The target was a bacterial DUF4287 domain-containing protein.

Target sequence: MKVARNLSDETIKNKTGKSTDEWNKIIEDFGSKNHTEIAKFLREKHKVNPWWAQIITNRYEWARGLRKI

Starting antibody Fv, numbered sequentially along each chain: VH: DVQLKQSGSSLVQPSQSLSVTCTVSGFSLTDYFVHWVRQSPGKGLEWLGVIDDDGITFYNAAFISRLSITKDNSKSQVFFKMNSLQARDTAIYYCARDSGDYYTDQPMAYWGQGTSVTVSS VL: DIQVTQTPSSLSASLGGKVTITCKTSQDVYGYLAWYQHKPGKGPRLLIHYSSTLEPGIPSRFSGSGSGRDYSFSISNLEPEDIATYYCLQYDPPLTFGGGTKLEIK

Predicted complex (target, then binder):
């Protein structure tokens, strides 16, 4: 697991309305691997607060091996 | 007039807790995030955590076991608490405001005056 | 967690000269890198955000550049008030400061 360890899935769901797995599926269905496009999609189409849109995007990128240690 | 005013300097004994209050004016805590950052003599600046507009917190992983940030929106106050202080925790502690929207805005541009904390034996 | 390596840890330079400080991140931060000036007795001052965007009121002798994992900050025409410690901040959440660069002017 390469996501920030101090964020629980309950925290993500309470703040954004969806779990990490739900967001990852939504992003996968959107079909982009571009960080800026994904964050914009979350902000504009799903009304996610910009800070949390970046966090969700970062978690998706870790889950798909798009980020490195 | 955006302003963040912090409670005064503290002398803390080892293993005791630190509490710092950041009182804000010129903006509402329901519209902005407040971060906590410290500057230690040997280590420079370290980001400790943030409380968002809704009161949700996100902490630096190194501090999560002993750090608590809370707020009272009606009093315009943010409360920082850190437990189990040791000598290495001697630092100046700052609160800072940003919008959390780094797509359109800059990070932490407005800072408190700092609270000097000394951990003595 | 994103690691940030800032070099050098200290600098000594002459008035009117130029210095360059670098920050390397452990992964791409997509330009979300800022530069702060910190003087004793004051809160940190934001100079540059998003790699190269100069804050209002900051002289143009301060500049920043970079992308990906490699970022640079320069001060030209050094003045006595530039004596400070300078930090980069990676702010693609979570936030990570560089180790700082103490600047002295001889």
């Amino acid at each position: 697991m390469k996501v920030a360890r101090n964020l629980s899935d309950e925290t993500i769901k309470n703040k954004t309305g969806k779990s990490t797995d739900e967001w990852n599926k939504i992003i996968e269905d959107f079909g982009s691997k571009n960080h800026t496009e994904i964050a914009k999609f979350l902000r504009e189409k799903h009304k996610v607060n910009p800070w949390w849109a970046q966090i969700i995007t970062n978690r998706y990128e870790w889950a798909r091996g798009l980020r490195k240690i | 007039d955006v302003q963040l005013k912090q409670s005064g300097s503290s002398l803390v004994q080892p293993s005791q807790s630190l509490s710092v209050t950041c009182t804000v004016s010129g903006f509402s805590l329901t519209d902005y995030f407040v971060h906590w950052v410290r500057q230690s003599p040997g280590k420079g600046l370290e980001w400790l955590g943030v409380i968002d507009d809704d009161g949700i917190t996100f902490y630096n992983a190194a501090f999560i076991s002993r750090l608590s940030i809370t707020k009272d929106n009606s009093k315009s106050q943010v409360f920082f608490k850190m437990n189990s202080l040791q000598a290495r925790d001697t630092a100046i502690y700052y609160c800072a405001r940003d919008s959390g929207d780094y797509y359109t805005d800059q990070p932490m541009a407005y800072w408190g005056q700092g609270t000097s904390v000394t951990v003595s034996s | 967690d994103i690691q940030v390596t800032q070099t050098p840890s200290s600098l000594s330079a002459s008035l009117g000269g130029k210095v360059t400080i670098t920050c390397k991140t452990s992964q791409d931060v997509y330009g979300y890198l800022a530069w702060y000036q910190h003087k004793p007795g004051k809160g940190p001052r934001l100079l540059i955000h998003y790699s190269s965007t100069l804050e209002p009121g900051i002289p143009s002798r301060f500049s920043g550049s970079g992308s990906g994992r490699d970022y640079s900050f320069s001060i030209s025409n050094l003045e006595p008030e530039d004596i400070a410690t300078y930090y980069c901040l990676q702010y693609d959440p979570p936030l990570t400061f560089g180790g700082g660069t103490k600047l002295e002017i001889k």

All structures and binding outcomes here were computed, and none was measured in an experiment.

## Variant 1: heavy-chain p.Tyr102Pro and light-chain p.Tyr30His

In the starting design, heavy-chain Tyr102 in CDR-H3 rested against target Trp51, while light-chain Tyr30 in CDR-L1 lay against target His35 and Arg67. With both replaced, the variant came out ahead in the prediction and became the best design so far.

Pro102 packed against target Pro50 instead. His30 kept the contact with target His35 and added a hydrogen bond to it, and light-chain Gln27 gained a hydrogen bond to the backbone of target Lys68. The new polar contacts may have helped, as may a stiffer CDR-H3, but neither mutation could be credited alone.

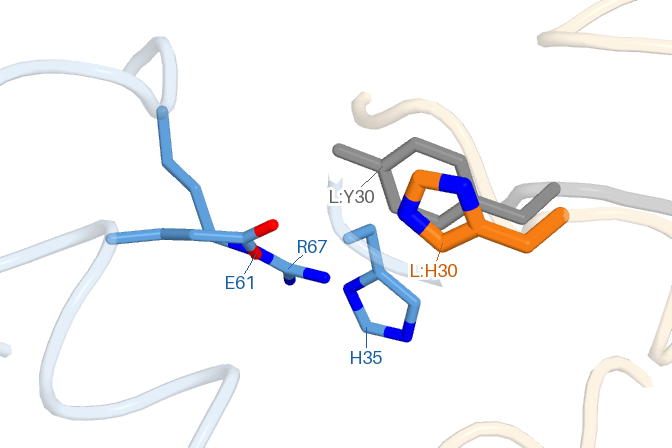
Light-chain p.Tyr30His near target His35, Glu61 and Arg67, with the old side chain in gray, the new one in orange and target residues in blue. Only one of the repeated predictions is pictured each time, with dashes for its possible hydrogen bonds; the discussion ignores those that don't recur across predictions.

## Variant 2: heavy-chain p.Asp54Tyr and p.Thr57Tyr

Both positions were in CDR-H2, where Asp54 formed a salt bridge with target Lys15 and Thr57 only grazed target Leu7. The double tyrosine variant came out far behind the best design so far in the prediction and was dropped.

It could not be placed reliably on the target. Losing a negative charge beside the lysine was a plausible cause, though the added bulk at either position could also have disturbed the loop.

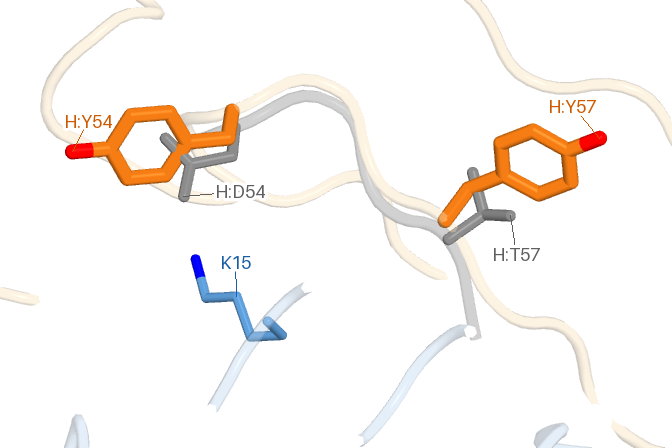
Heavy-chain p.Asp54Tyr and p.Thr57Tyr, laid onto the earlier design's pose, with target Lys15.

## Variant 3: heavy-chain p.Asp52Gln and light-chain p.His30Lys

Heavy-chain Asp52 in CDR-H2 made a salt bridge with target Lys15 and a hydrogen bond to target Trp52. Light-chain His30 packed and hydrogen-bonded with target His35. In the prediction, this pair of mutations landed far behind, and neither was kept.

No dependable binding mode emerged. Glutamine removed the charge facing target Lys15, while lysine put a positive charge in the neighbourhood of target Arg67. Either might have been responsible.

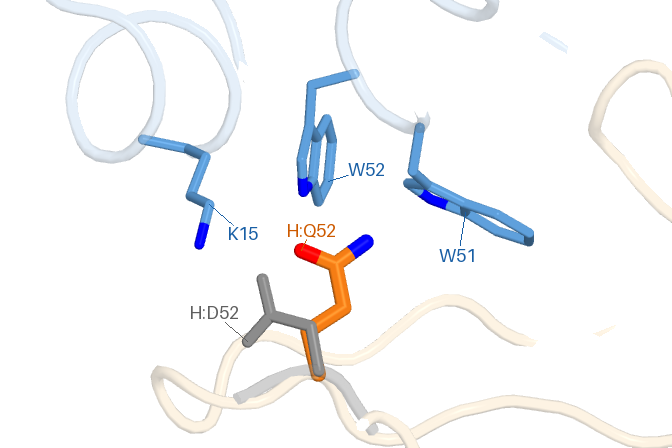
Heavy-chain p.Asp52Gln, laid onto the earlier design's pose, beside target Lys15, Trp51 and Trp52.

## Variant 4: light-chain p.Pro93Thr

Pro93 in CDR-L3 nestled against target Trp51, Gln54 and Ile55, and its backbone hydrogen-bonded to target Asn58. Threonine came out far behind in the prediction, so the proline stayed.

The modelled complex became uncertain. Proline offers a compact nonpolar ring and restricts the backbone, so it probably both filled this spot and held the loop in shape for the hydrogen bond.

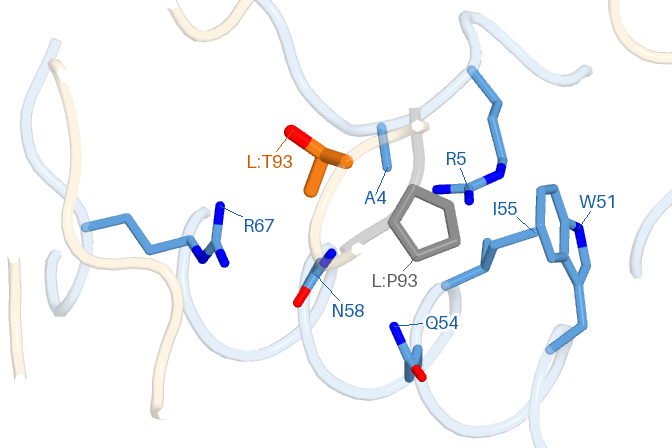
Light-chain p.Pro93Thr among target residues including Trp51, Gln54, Ile55 and Asn58.

## Variant 5: heavy-chain p.Asp52Glu

This mutation lengthened the side chain that engaged target Lys15 and Trp52 by one methylene while keeping its charge. The prediction put the variant far behind the best design so far, and it was discarded.

There was no trustworthy pose to inspect. Charge alone was evidently not enough, and the shorter reach of aspartate was probably needed to meet the lysine and the tryptophan together.

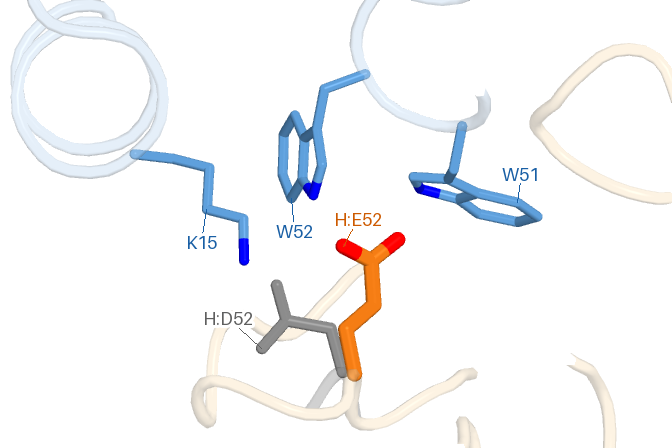
Heavy-chain p.Asp52Glu, laid onto the earlier design's pose, with target Lys15, Trp51 and Trp52.

## Variant 6: light-chain p.Asp92Tyr

Asp92 in CDR-L3 hydrogen-bonded to target Gln54 and Asn58 and formed a salt bridge with target Arg67. With tyrosine there, the design came out behind in the prediction and was set aside.

Its position on the target was poorly defined. A large aromatic ring was likely a poor fit among polar side chains that had been served by a small hydrogen-bonding group.

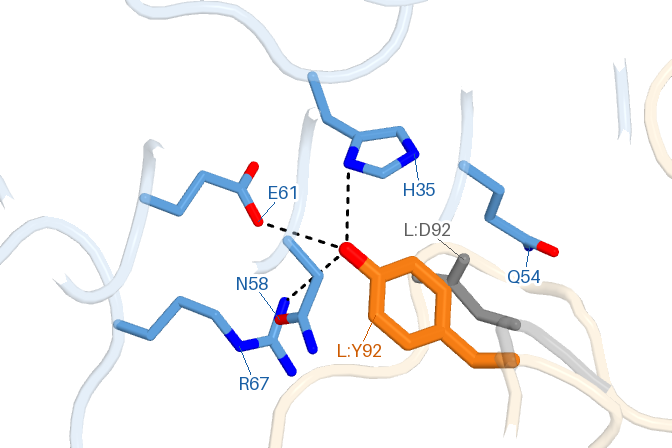
Light-chain p.Asp92Tyr with target His35, Gln54, Asn58, Glu61 and Arg67.

## Variant 7: heavy-chain p.Ile56Glu and p.Asp101Tyr

Ile56 in CDR-H2 lay against target Lys15 and Trp52, and Asp101 in CDR-H3 against target Pro50. Together the mutations fell far behind in the prediction, leaving the best design so far unchanged.

The variant had no convincing docked arrangement. Glutamate might look like a partner for the lysine, but it gave up nonpolar packing and added another acid to a loop already rich in them. The tyrosine could equally have been at fault.

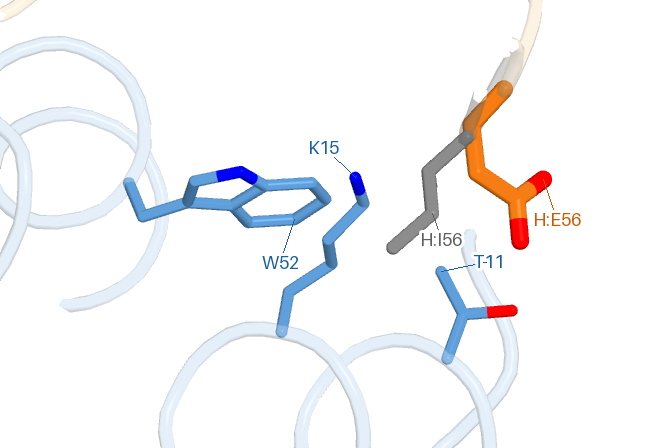
Heavy-chain p.Ile56Glu next to target Thr11, Lys15 and Trp52.

## Variant 8: light-chain p.Asp92Asn

Here the aspartate that bonded to target Gln54, Asn58 and Arg67 was replaced by its neutral amide counterpart. The variant came out ahead in the prediction and took over as the best design so far.

Asn92 made only faint contact with target His35, Gln54, Asn58 and Arg67, so the contacts did not explain the gain. The salt bridge was apparently dispensable. One possibility was that a neutral side chain of similar size cost less to shield from water.

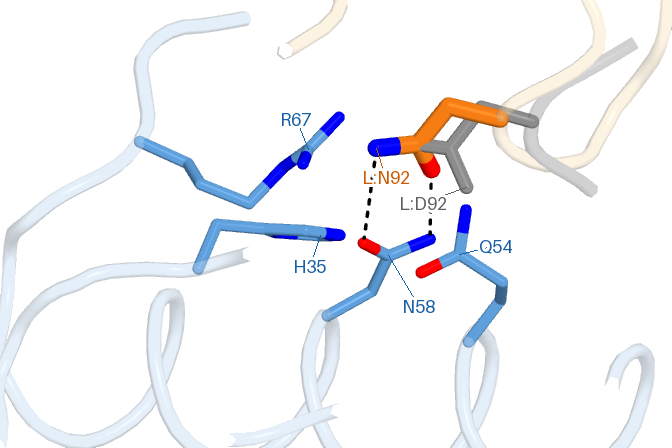
Light-chain p.Asp92Asn with target His35, Gln54, Asn58 and Arg67.

## Variant 9: light-chain p.Asn92Leu and p.Leu95Ile

In CDR-L3, Asn92 brushed target His35, Gln54, Asn58 and Arg67, and Leu95 was only just in reach of target Trp51. This variant finished behind in the prediction, so Asn92 and Leu95 were retained.

Leu92 packed against target Gln54, and Ile95 against target Trp51, yet the closer contact did not pay. Leucine's side chain cannot hydrogen-bond, which may have mattered in these polar surroundings, although the effect of Ile95 was not isolated.

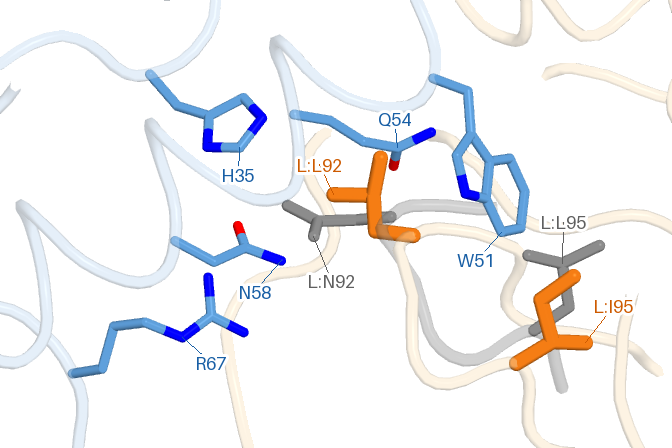
Light-chain p.Asn92Leu and p.Leu95Ile with target His35, Trp51, Gln54, Asn58 and Arg67.

## Variant 10: heavy-chain p.Gln106Asn

Gln106 in CDR-H3 had no persistent contact with the target. Shortening it left the design about level with the best so far in the prediction, and the mutation was not adopted.

Asn106 did not engage the target either. A conservative swap away from the contact surface presumably had little to alter.

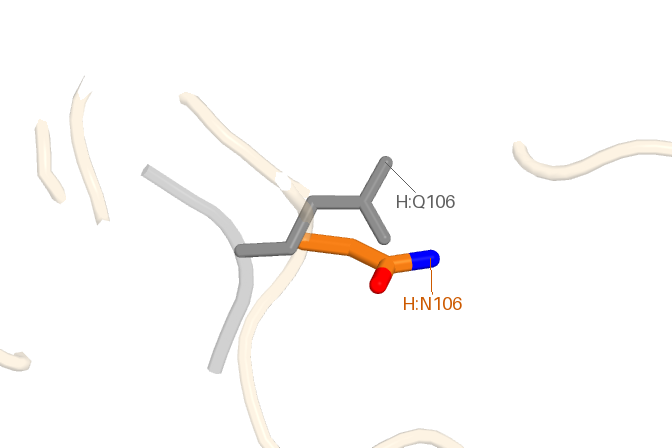
Heavy-chain p.Gln106Asn, with the old binder laid onto the new pose and no target residue close enough to draw.

## Variant 11: heavy-chain p.Asp52Leu

Leucine, roughly similar in shape but nonpolar, replaced the aspartate bonded to target Lys15 and Trp52. It came out far behind in the prediction and was rejected.

The complex could not be modelled with confidence. Leucine could supply neither the salt bridge nor the hydrogen bond. Taken with the glutamate result, this suggested that both the chemistry and the length of aspartate mattered.

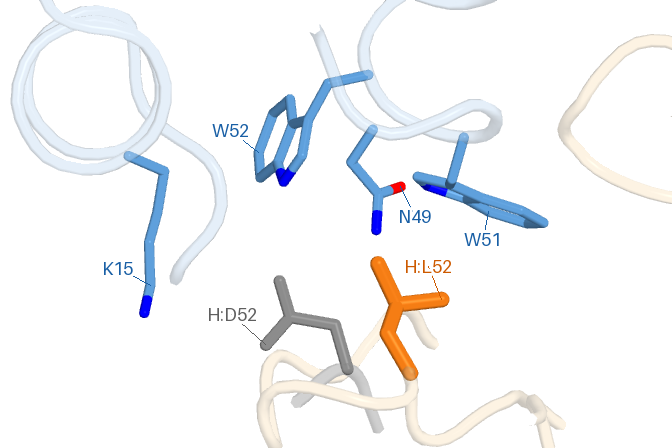
Heavy-chain p.Asp52Leu with target Lys15, Asn49, Trp51 and Trp52.

## Variant 12: heavy-chain p.Asp52Thr and p.Phe58Ser

Alongside Asp52, the partner of target Lys15 and Trp52, this variant changed Phe58 in CDR-H2, whose ring lay against target Leu7, Trp51 and Ile55. The prediction placed it far behind, and both original residues stayed.

No reliable pose was found. Small hydroxyl-bearing side chains had replaced both a charged anchor and a hydrophobic one, and their shares of the loss could not be separated.

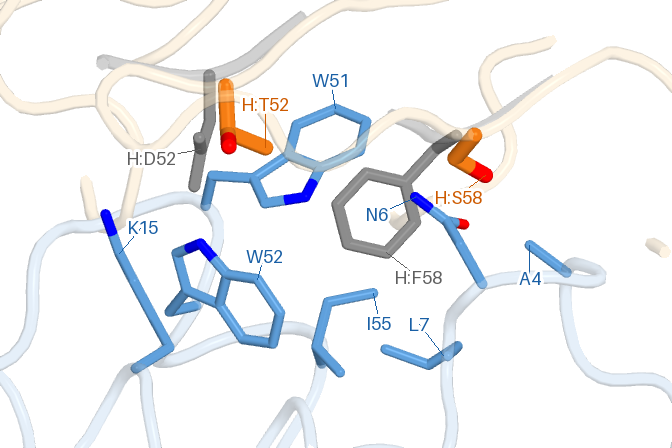
Heavy-chain p.Asp52Thr and p.Phe58Ser, laid onto the earlier design's pose, with target residues including Leu7, Lys15, Trp51, Trp52 and Ile55.

## Variant 13: heavy-chain p.Phe58Thr

This time the phenylalanine covering target Leu7, Trp51 and Ile55 was changed alone. The variant came out far behind the best design so far in the prediction and went no further.

Thr58 still reached target Trp51 but no longer packed against Leu7 or Ile55. Light-chain His30 regained a hydrogen bond to target His35, which did not make up the difference. Threonine was probably too small and polar to span this hydrophobic patch.

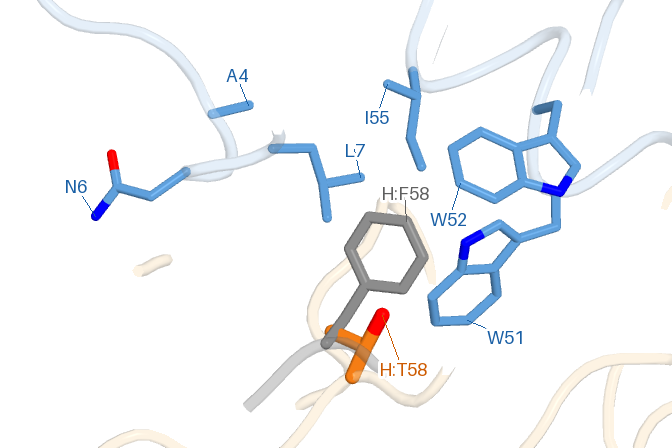
Heavy-chain p.Phe58Thr with target residues including Leu7, Trp51 and Ile55.

## Variant 14: heavy-chain p.Asp105Tyr

Asp105 in CDR-H3 made no lasting contact with the target. With tyrosine in its place, the variant came out far ahead in the prediction and became the new best design so far.

Tyr105 packed against target Pro50, Trp51 and Gln54. Aromatic rings sit well against proline and tryptophan, and the gain likely came from covering this surface without giving up an existing side-chain contact.

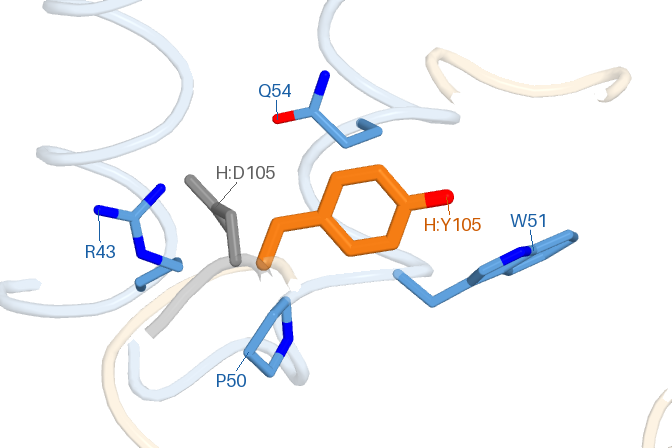
Heavy-chain p.Asp105Tyr with target Arg43, Pro50, Trp51 and Gln54.

## Variant 15: light-chain p.Tyr32Thr

Tyr32 in CDR-L1 both packed against target Gln54 and hydrogen-bonded to it. Threonine left the design far behind in the prediction, so the tyrosine was kept.

Thr32 scarcely reached target Gln54, and heavy-chain Ile64 lost its packing against target Arg5. The hydroxyl survived, but probably on too short a side chain to be useful, and the distant loss hinted at a small shift of the whole Fv.

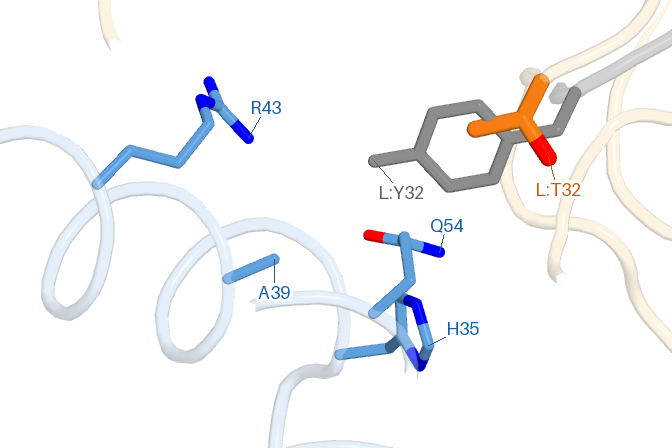
Light-chain p.Tyr32Thr with target His35, Ala39, Arg43 and Gln54.

## The final design and what the target wanted

Variant 14 was the best overall, carrying heavy-chain p.Tyr102Pro and p.Asp105Tyr with light-chain p.Tyr30His and p.Asp92Asn. It came out far ahead of the starting design in the prediction, with a confidently modelled interface.

Final sequence: VH: DVQLKQSGSSLVQPSQSLSVTCTVSGFSLTDYFVHWVRQSPGKGLEWLGVIDDDGITFYNAAFISRLSITKDNSKSQVFFKMNSLQARDTAIYYCARDSGDPYTYQPMAYWGQGTSVTVSS VL: DIQVTQTPSSLSASLGGKVTITCKTSQDVHGYLAWYQHKPGKGPRLLIHYSSTLEPGIPSRFSGSGSGRDYSFSISNLEPEDIATYYCLQYNPPLTFGGGTKLEIK

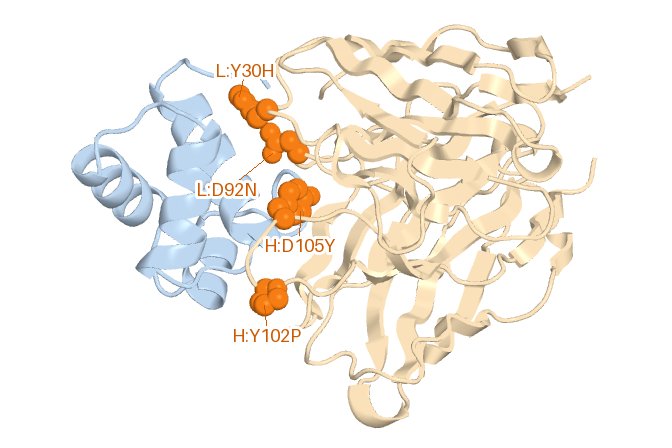
The whole final complex, with the target in pale blue, the binder in pale orange and the side chains that differed from the start as orange spheres.

The predictions favored broad nonpolar coverage around target Trp51. Heavy-chain Phe58 extended that coverage to target Leu7 and Ile55, heavy-chain Tyr105 reached target Pro50 and Gln54, and light-chain Pro93 combined packing with a backbone hydrogen bond to target Asn58. Heavy-chain Phe33 and Val50 also lay against the tryptophan but were never varied.

At target Lys15, they favored keeping heavy-chain Asp52, Asp53 and Asp54, with Ile56 packed alongside. The evidence was strongest for Asp52, where even glutamate fell far behind.

Around target Gln54 and Asn58, they favored a long, hydrogen-bonding aromatic at light-chain position 32 and a small neutral amide at light-chain position 92. In the final model, Asn92 hydrogen-bonded to both of those target residues.

The changes they disfavored were replacing heavy-chain Asp52 or light-chain Pro93, shrinking heavy-chain Phe58 or light-chain Tyr32, and putting a bulky side chain at light-chain position 92.